The target is a helix-turn-helix DNA binding domain protein from Omegavirus: MFDSYSDADLIRLATDAPYDTEIRAELWDRADMDVAYGRGCELGTELERRGIRKPLPAIMSARVNGTAVDRYRRRWER

The starting antibody Fv (heavy chain H:, light chain L:, each numbered sequentially): VH: EVQLEESGPELVKPGASVKISCKASGYSFTSYPINWLRQKPGQGLEWIGWVYGGNTGYNEKFKDKATLTADTSSSIVYMHLSSLTSDDNAVYFCTRPNYSGKRSYWGEGTLLTVSS VL: DILMTQTPLSLPVSLGDQASISCRSSQSLLNINGKTYLEWYLQKPGQSPTLLIYKVSNRASGVPDRFSGSGSGTDFTLKISRVEAEDLGVYYCFQIHDGGATFGAGTKLEVK

Structure prediction before any mutation:
């Protein structure tokens, strides 16, 4: 669905629609590709700097409370 | 919808070269890799290389056999295979991963036959 | 030049049995981001390969939960908890790491 958007456009969309998990999932898919194909981790680093977090599992996201969400927000660390 | 359309089957003589194409559509072409694989009759899968944005990577086995290029304006990846022998008889696939979609996309495959 | 050693090359089973297939890499597949890009594919007779598992343990769309992937570092396993007739075929592991990739040689899952 979001495959047709450039990285820059997806980052803009994620900023404008912070609750849309599909946009964030697509960006993190591209960050995975960068690492796997030896292009480094620049996209993933930029996403973290901007606070664009990897999506939580749907059940965890649907039951948001401060403690559960906060713990799972730090799940992806290098 | 994402599609990978490979060029048709090729029948060539030993020593010739061939250029196989993979036209990508339905997504941001430079944002994802395209891999090339082959499978000889009755044998396993072999990775040849990838094209990703302005870069390529190769399996050492294929560095002198295959050259990968891309035309970004038309969203086509090309694989040029040289000095063909019957050892190159195989079906050649282009593929694109999609982890967020929990799948991979595959071309239909290009049958290459090298015969005298 | 990471080698992938897949075992066994042939795995005869009775339907309903558990099956276990191993892939071992010549060096660690762990990346600086803490992730590993190890996949499993099934190729049924006369068909193109289809993705079963990506990033070690994530099932692809439509893949039954009797398939599970596990492992880290250099050792990876695909398990099928109850083999069905539709599961027969050749299984391949595939890795992509720092711009290099390798398929395992394949494991033919077949009826005893």
């Amino acid at each position: 669905m979001f495959d047709s958007y450039s990285d820059a456009d997806l980052i803009r969309l994620a900023t404008d629609a912070p609750y849309d998990t599909e946009i964030r999932a697509e960006l993190w898919d591209r960050a995975d590709m960068d690492v796997a194909y030896g292009r480094g981790c620049e996209l993933g680093t930029e996403l973290e700097r901007r606070g664009i977090r990897k999506p939580l599992p749907a059940i965890m996201s649907a039951r948001v409370n401060g403690t559960a969400v906060d713990r799972y927000r730090r799940r992806w660390e290098r | 919808e994402v599609q990978l359309e490979e060029s048709g089957p090729e029948l060539v003589k030993p020593g010739a070269s061939v250029k196989i194409s993979c036209k990508a559509s339905g997504y941001s072409f430079t944002s994802y890799p395209i891999n090339w694989l082959r499978q000889k009759p009755g044998q396993g899968l072999e990775w040849i290389g990838w094209v990703y944005g302005g870069n390529t990577g190769y399996n050492e086995k294929f560095k002198d056999k295959a050259t990968l290029t891309a035309d970004t304006s038309s969203s086509i990846v090309y694989m040029h295979l040289s000095s063909l022998t019957s050892d190159d008889n195989a079906v050649y696939f282009c593929t694109r991963p999609n982890y967020s979609g929990k799948r991979s996309y595959w071309g239909e495959g290009t049958l290459l036959t090298v015969s005298s | 030049d990471i080698l992938m050693t897949q075992t066994p090359l042939s795995l005869p089973v009775s339907l309903g049995d558990q099956a276990s297939i191993s892939c071992r890499s010549s060096q660690s597949l762990l990346n600086i981001n803490g992730k590993t890009y190890l996949e499993w594919y099934l190729q049924k007779p006369g068909q193109s390969p289809t993705l079963l598992i990506y990033k070690v343990s994530n099932r692809a769309s439509g893949v039954p939960d009797r398939f599970s992937g596990s492992g880290s570092g250099t050792d990876f396993t695909l398990k099928i908890s109850r083999v069905e007739a539709e599961d027969l075929g050749v299984y391949y592991c595939f890795q992509i790491h720092d711009g290099g990739a390798t398929f395992g040689a394949g494991t033919k899952l077949e009826v005893k």

All structures and binding outcomes here are computed predictions, not measurements.

With H:Ser28Gly and H:Tyr32Trp, the binder is predicted to bind less tightly. In CDR-H1, glycine keeps the backbone hydrogen bond to target Asp3 but stops touching Ser4. Tryptophan lies against the target helix from Glu26 to Met33, without tyrosine's hydrogen bonds to Glu26 and Arg30. Either loss could matter, and the starting design remains the parent sequence.

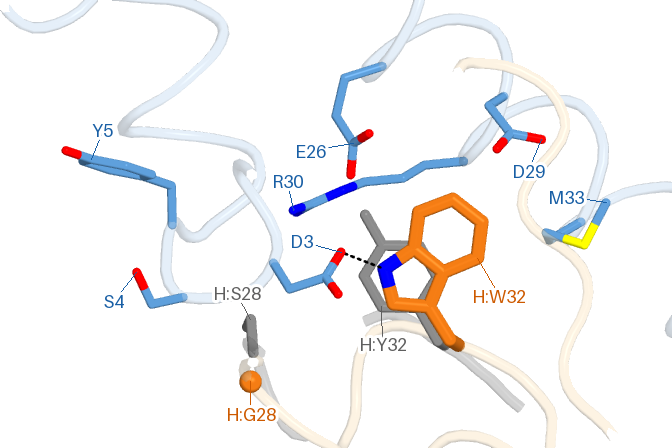
H:Ser28Gly and H:Tyr32Trp, with old side chains gray, new ones orange, and target residues including Asp3, Glu26 and Arg30 blue. Here and below, any dashes link polar atoms that lie close in one sampled model; the discussion ignores those that don't recur across predictions.

For H:Ser31Arg with L:Asp98Asn, the predicted consequence for binding is a gain. Serine hydrogen-bonded to target Arg30, whereas arginine reaches Asp7 and Asp34 to form salt bridges, which plausibly outweigh the nearby positive charges of Arg30 and Arg39. L:Asn98, in CDR-L3, keeps the backbone bond to target Ala36. Both mutations enter the parent sequence.

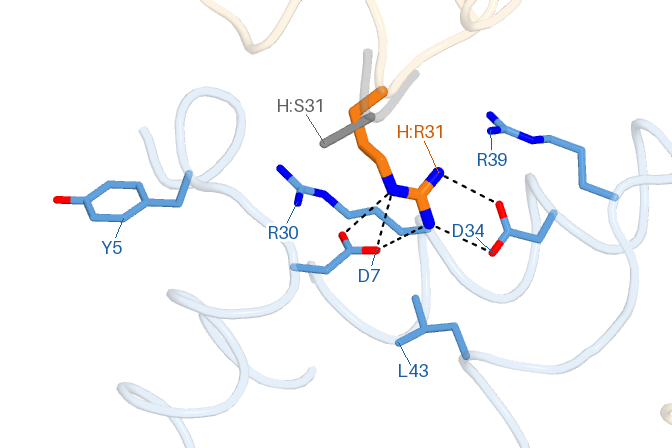
H:Ser31Arg among target Asp7, Arg30, Asp34 and Arg39.

If the binder receives H:Pro33Arg, it is expected to bind far less strongly. Proline sits against target Met33 and Tyr37, a hydrophobic spot that probably cannot accommodate a long, charged side chain. The mutant cannot be placed reliably on the target, so its contacts are unknown, and proline stays.

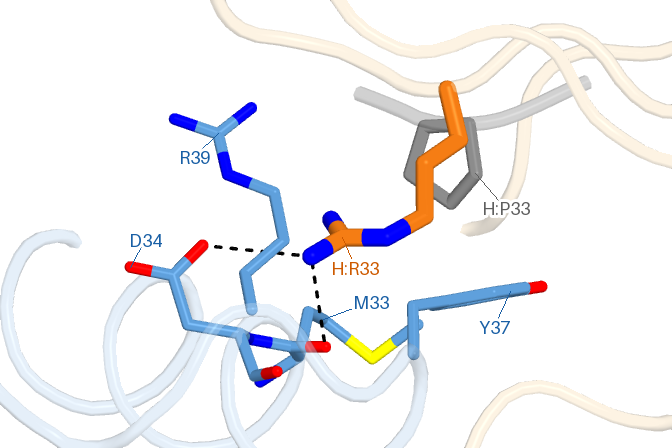
H:Pro33Arg with target Met33, Asp34, Tyr37 and Arg39.

With H:Ser28Phe and L:Lys35Asn, modelled binding is tighter. Phenylalanine retains the backbone bond to target Asp3 and extends serine's contact with Ser4 to the whole stretch from Asp3 to Ser6. In CDR-L1, asparagine replaces a salt bridge to target Asp32 with a hydrogen bond and removes a positive charge near target Lys54. Added packing or reduced repulsion could be responsible, and both mutations carry forward.

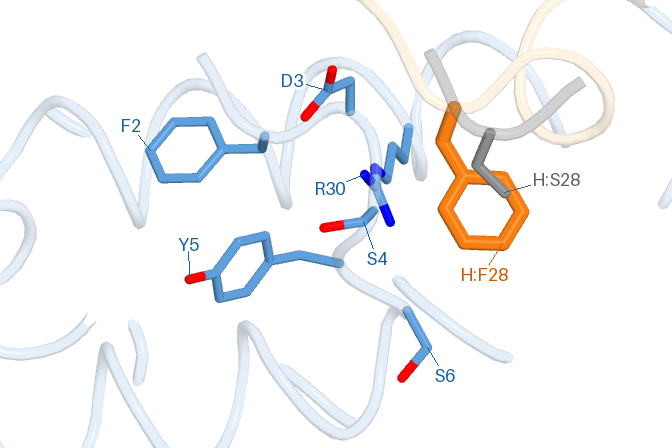
H:Ser28Phe beside target Phe2 through Ser6.

H:Phe28Ser with L:Ser61Pro makes essentially no difference to predicted binding. Serine touches only target Asp3, and L:61 has no persistent target contact with either residue. This suggests that the phenylalanine ring is dispensable, although the light-chain mutation clouds the comparison. The parent sequence is unchanged.

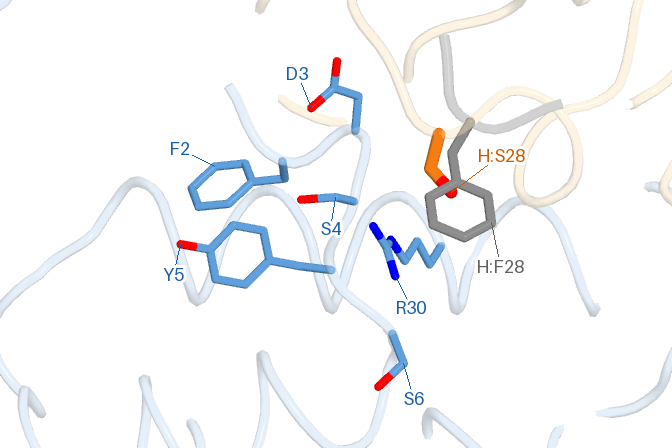
H:Phe28Ser with target Asp3, Ser4, Tyr5 and Ser6.

If H:Phe28Thr and H:Arg31Ser are introduced, the binder is expected to bind less strongly. Threonine trades most of the ring's packing for hydrogen bonds to target Arg30 and the backbone of Phe2, Asp3 and Tyr5. Serine also bonds to target Arg30, but the salt bridges to Asp7 and Asp34 disappear. The new polar contacts apparently do not compensate, and the mutant is dropped.

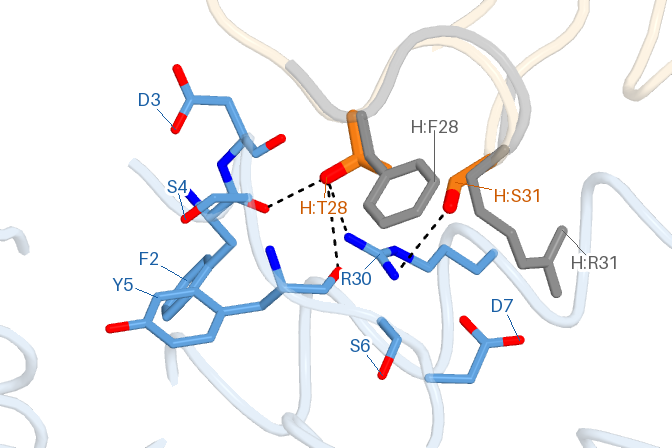
H:Phe28Thr and H:Arg31Ser near target Asp3, Tyr5, Asp7 and Arg30.

With H:Tyr27Pro and L:Gly99Ala, the binder is predicted to bind about as tightly. Tyrosine only grazed target Asp3, and proline rests against Ser4 instead. Alanine keeps the backbone bond to target Ala36 and adds contact with target Tyr37, while neighbouring L:Asn98 loses its own backbone bond. These small shifts may cancel out. Neither mutation is kept.

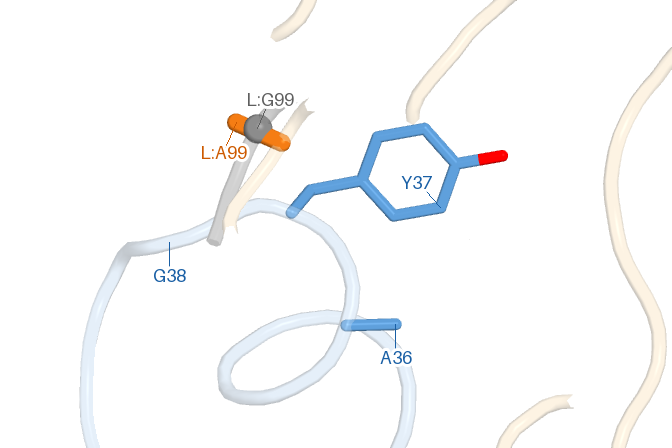
L:Gly99Ala beside target Ala36, Tyr37 and Gly38.

For L:Tyr37Lys with L:Gly99Asn, the computed result is a large loss of binding. L:Tyr37 hydrogen-bonded to target Asp32 and lay against Asp32, Val35 and Ala36, whereas lysine merely touches Asp32, with no salt bridge. L:Asn99 keeps the bond to target Ala36 and adds one to the Gly38 backbone. Losing the tyrosine is a likely cause, though the pair does not isolate it. Both mutations are discarded.

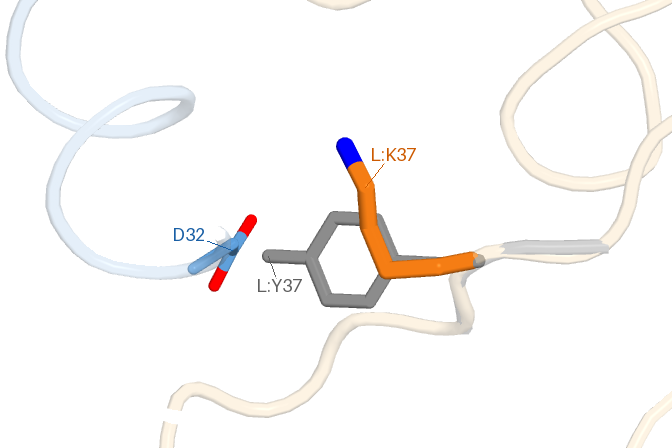
L:Tyr37Lys at target Asp32, with the old binder superimposed on the new pose.

If H:Arg31Asn is made alone, predicted binding is far weaker. Asparagine is short and neutral, and it only brushes target Tyr5, Ser6, Asp7 and Arg30, leaving no salt bridges to Asp7 or Asp34. This mutant isolates the value of the arginine, which probably comes from its reach and charge together. The parent sequence keeps it.

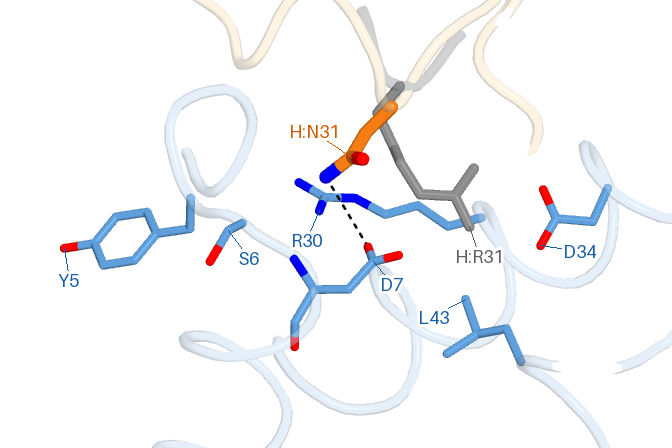
H:Arg31Asn among target Ser6, Asp7, Arg30 and Asp34.

With L:Asn33Arg, the modelled binder holds the target less tightly. Asparagine touched target Val35, and arginine keeps that contact while adding Trp28 and salt bridges to Asp32 and Glu48. These local contacts do not explain the result. Elsewhere, H:Pro97 loses target Met33 and Tyr37, and H:Tyr32 loses packing against target Arg30, so the overall fit may be disturbed. Asparagine stays.

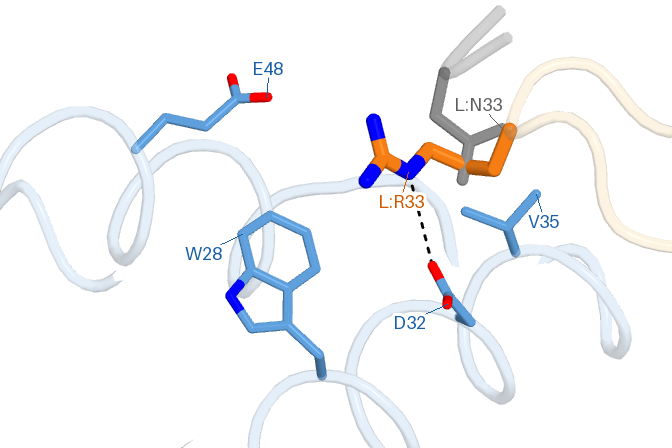
L:Asn33Arg with target Trp28, Asp32, Val35 and Glu48.

The predicted effect of H:Trp50Tyr with L:Gly99Ile is a loss of affinity. In CDR-H2, tyrosine still meets target Tyr37, as tryptophan did. Isoleucine, however, gives up glycine's backbone bond to target Ala36 and finds no lasting contact in return. A branched side chain may fit this loop poorly, or the smaller ring at H:50 may pack less well. The parent sequence stands.

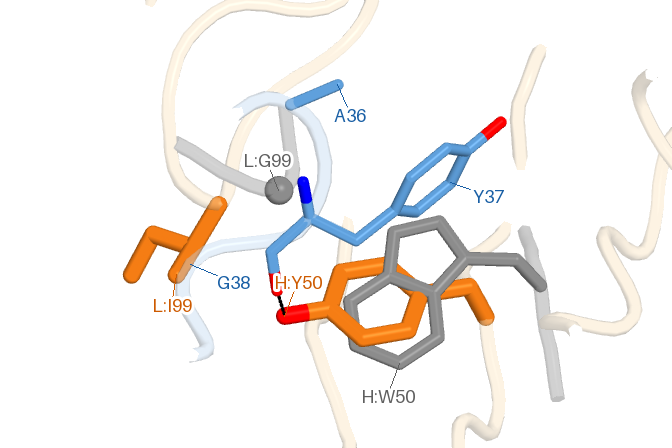
H:Trp50Tyr and L:Gly99Ile around target Ala36, Tyr37 and Gly38.

If the binder takes H:Arg31Ser and H:Tyr99Phe, it is expected to bind less strongly. Phenylalanine in CDR-H3 preserves the backbone bond to target Asp29 and the packing against Asp32 and Met33, and adds Ala36. Serine hydrogen-bonds to target Asp7 and Arg30 but cannot form arginine's salt bridges, making it the likelier cause. Neither mutation carries forward.

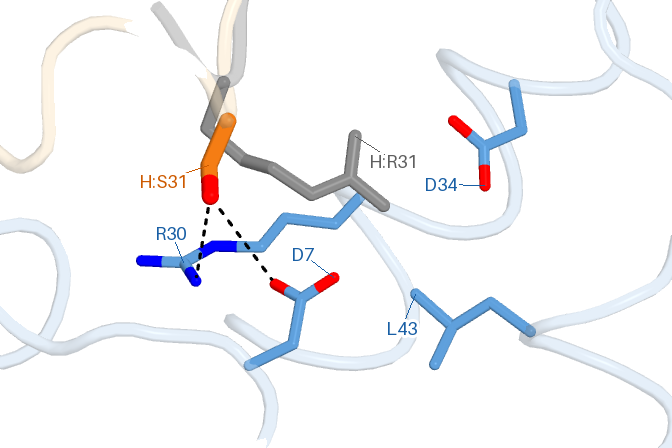
H:Arg31Ser near target Asp7, Arg30, Asp34 and Leu43.

With H:Phe28Ser and H:Pro97Val, computed binding is less tight. Serine retains only the backbone bond to target Asp3, and valine lacks proline's contacts with target Met33 and Tyr37. Since H:Phe28Ser was tolerated in an earlier pairing, suspicion falls mainly on losing the CDR-H3 proline, whose ring may also shape the loop. This mutant is set aside.

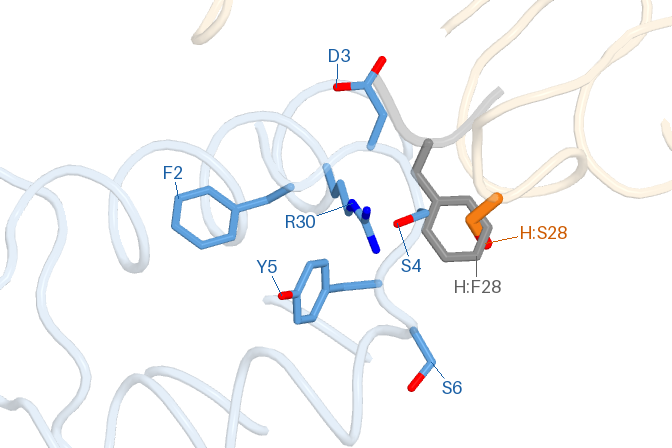
H:Phe28Ser alongside target Phe2 through Ser6 and Arg30.

H:Phe28Leu brings a predicted gain in binding. Leucine keeps the backbone bond to target Asp3 and the contact with Ser4, while giving up the ring's packing against Asp3, Tyr5 and Ser6. Elsewhere, H:Tyr99 picks up target Ala36. A smaller hydrophobic side chain may let the binder seat better, but the contacts alone do not settle why. This mutant becomes the parent sequence.

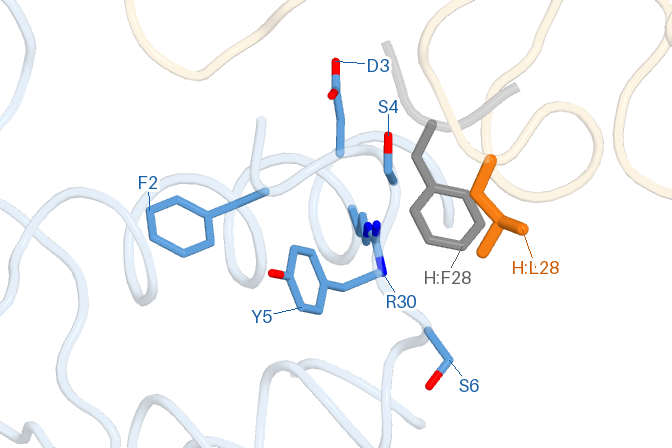
H:Phe28Leu beside target Asp3, Ser4, Tyr5 and Ser6.

If H:Arg31Ser is combined with L:Tyr54Val, the binder is predicted to bind less strongly. Serine still touches target Arg30, but the salt bridges to Asp7 and Asp34 are gone again. The framework tyrosine only skimmed target Ala58, and valine has no stable contact, so the missing arginine seems the better explanation. The parent sequence is retained.

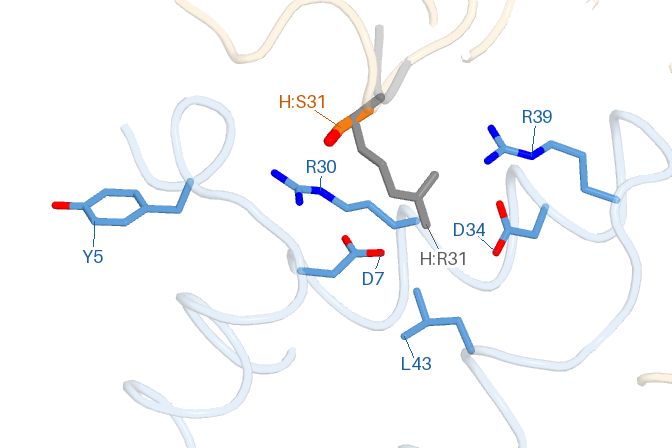
H:Arg31Ser with target Asp7, Arg30, Asp34 and Arg39.

With H:Leu28Thr, the binder is expected to bind less tightly. Threonine hydrogen-bonds to the backbone of target Phe2, Ser4 and Tyr5, replacing leucine's packing and its backbone bond to Asp3. Nearby, H:Gly26 loses its bond to target Ser4, and H:Tyr32 its bond to target Arg30. The new polar network seems to come at the expense of the rest of CDR-H1, and leucine stays.

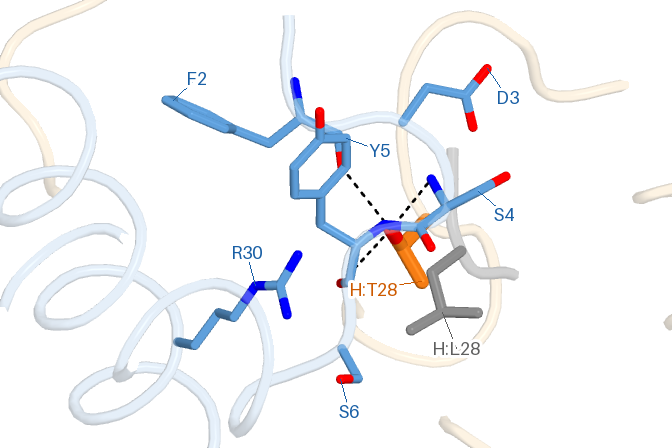
H:Leu28Thr next to target Phe2, Asp3, Ser4 and Tyr5.

For H:Arg31Trp, the modelled consequence is a large loss of binding. Tryptophan lies against target Ser6, Asp7 and Arg30, but it has no charge to pair with Asp7 and Asp34. Bulk apparently cannot substitute for the salt bridges, which agrees with the serine and asparagine mutants. Arginine is kept.

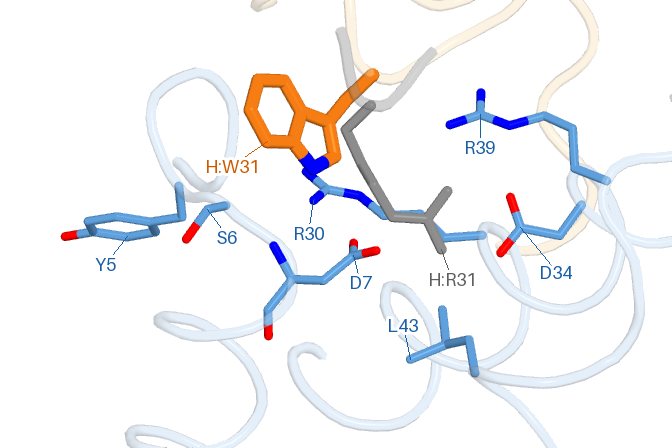
H:Arg31Trp among target Ser6, Asp7, Arg30 and Asp34.

If the binder receives L:Tyr54Asp, it is predicted to bind about as strongly. The faint contact with target Ala58 disappears, while H:Asn98 gains a hydrogen bond to target Asp29. This framework position seems to contribute little to the interface, and the mutation is not adopted.

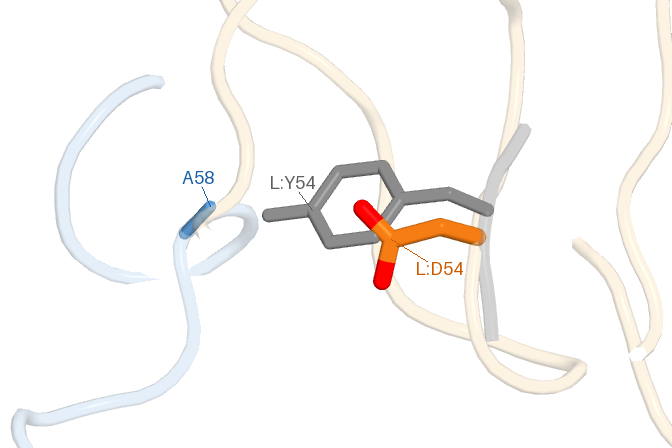
L:Tyr54Asp near target Ala58.

The best design overall carries H:Ser28Leu, H:Ser31Arg, L:Lys35Asn and L:Asp98Asn. It is predicted to bind far better than the starting Fv, with a confidently modelled interface.

Its sequence is: VH: EVQLEESGPELVKPGASVKISCKASGYLFTRYPINWLRQKPGQGLEWIGWVYGGNTGYNEKFKDKATLTADTSSSIVYMHLSSLTSDDNAVYFCTRPNYSGKRSYWGEGTLLTVSS VL: DILMTQTPLSLPVSLGDQASISCRSSQSLLNINGNTYLEWYLQKPGQSPTLLIYKVSNRASGVPDRFSGSGSGTDFTLKISRVEAEDLGVYYCFQIHNGGATFGAGTKLEVK

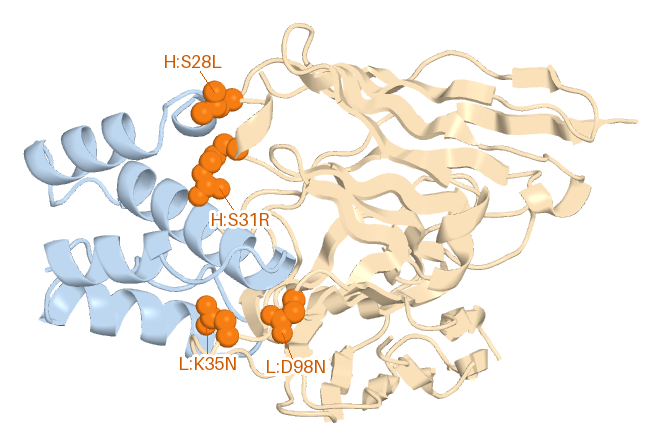
The whole final complex, with the target pale blue, the binder pale orange, and side chains that differ from the start as orange spheres.

For this target, the predictions most clearly favor a long, positively charged side chain at H:31, where arginine pairs with target Asp7 and Asp34. At H:28 they favor a medium-sized hydrophobic residue that preserves the backbone bond to target Asp3, with leucine ahead of both phenylalanine and threonine.

Around target Met33 and Tyr37, the favored design keeps compact prolines at H:33 and H:97 alongside aromatic residues at H:50, H:52 and H:99. It also keeps tyrosines that both pack and hydrogen-bond, at H:32 against target Glu26 and Arg30 and at L:37 against target Asp32. L:Asn35 and L:Lys55 give that aspartate further polar partners, and a small residue at L:99, glycine or alanine, maintains the backbone bond to target Ala36. Apart from H:Pro33, these latter preferences rest on paired mutations or modelled contacts alone, so they are less certain.

The predictions argue against neutral replacements at H:31, arginine at H:33 or L:33, and probably a bulky branched residue at L:99. They also caution against judging a mutation by its new salt bridges or hydrogen bonds, since these can accompany weaker predicted binding when contacts elsewhere in the interface are lost.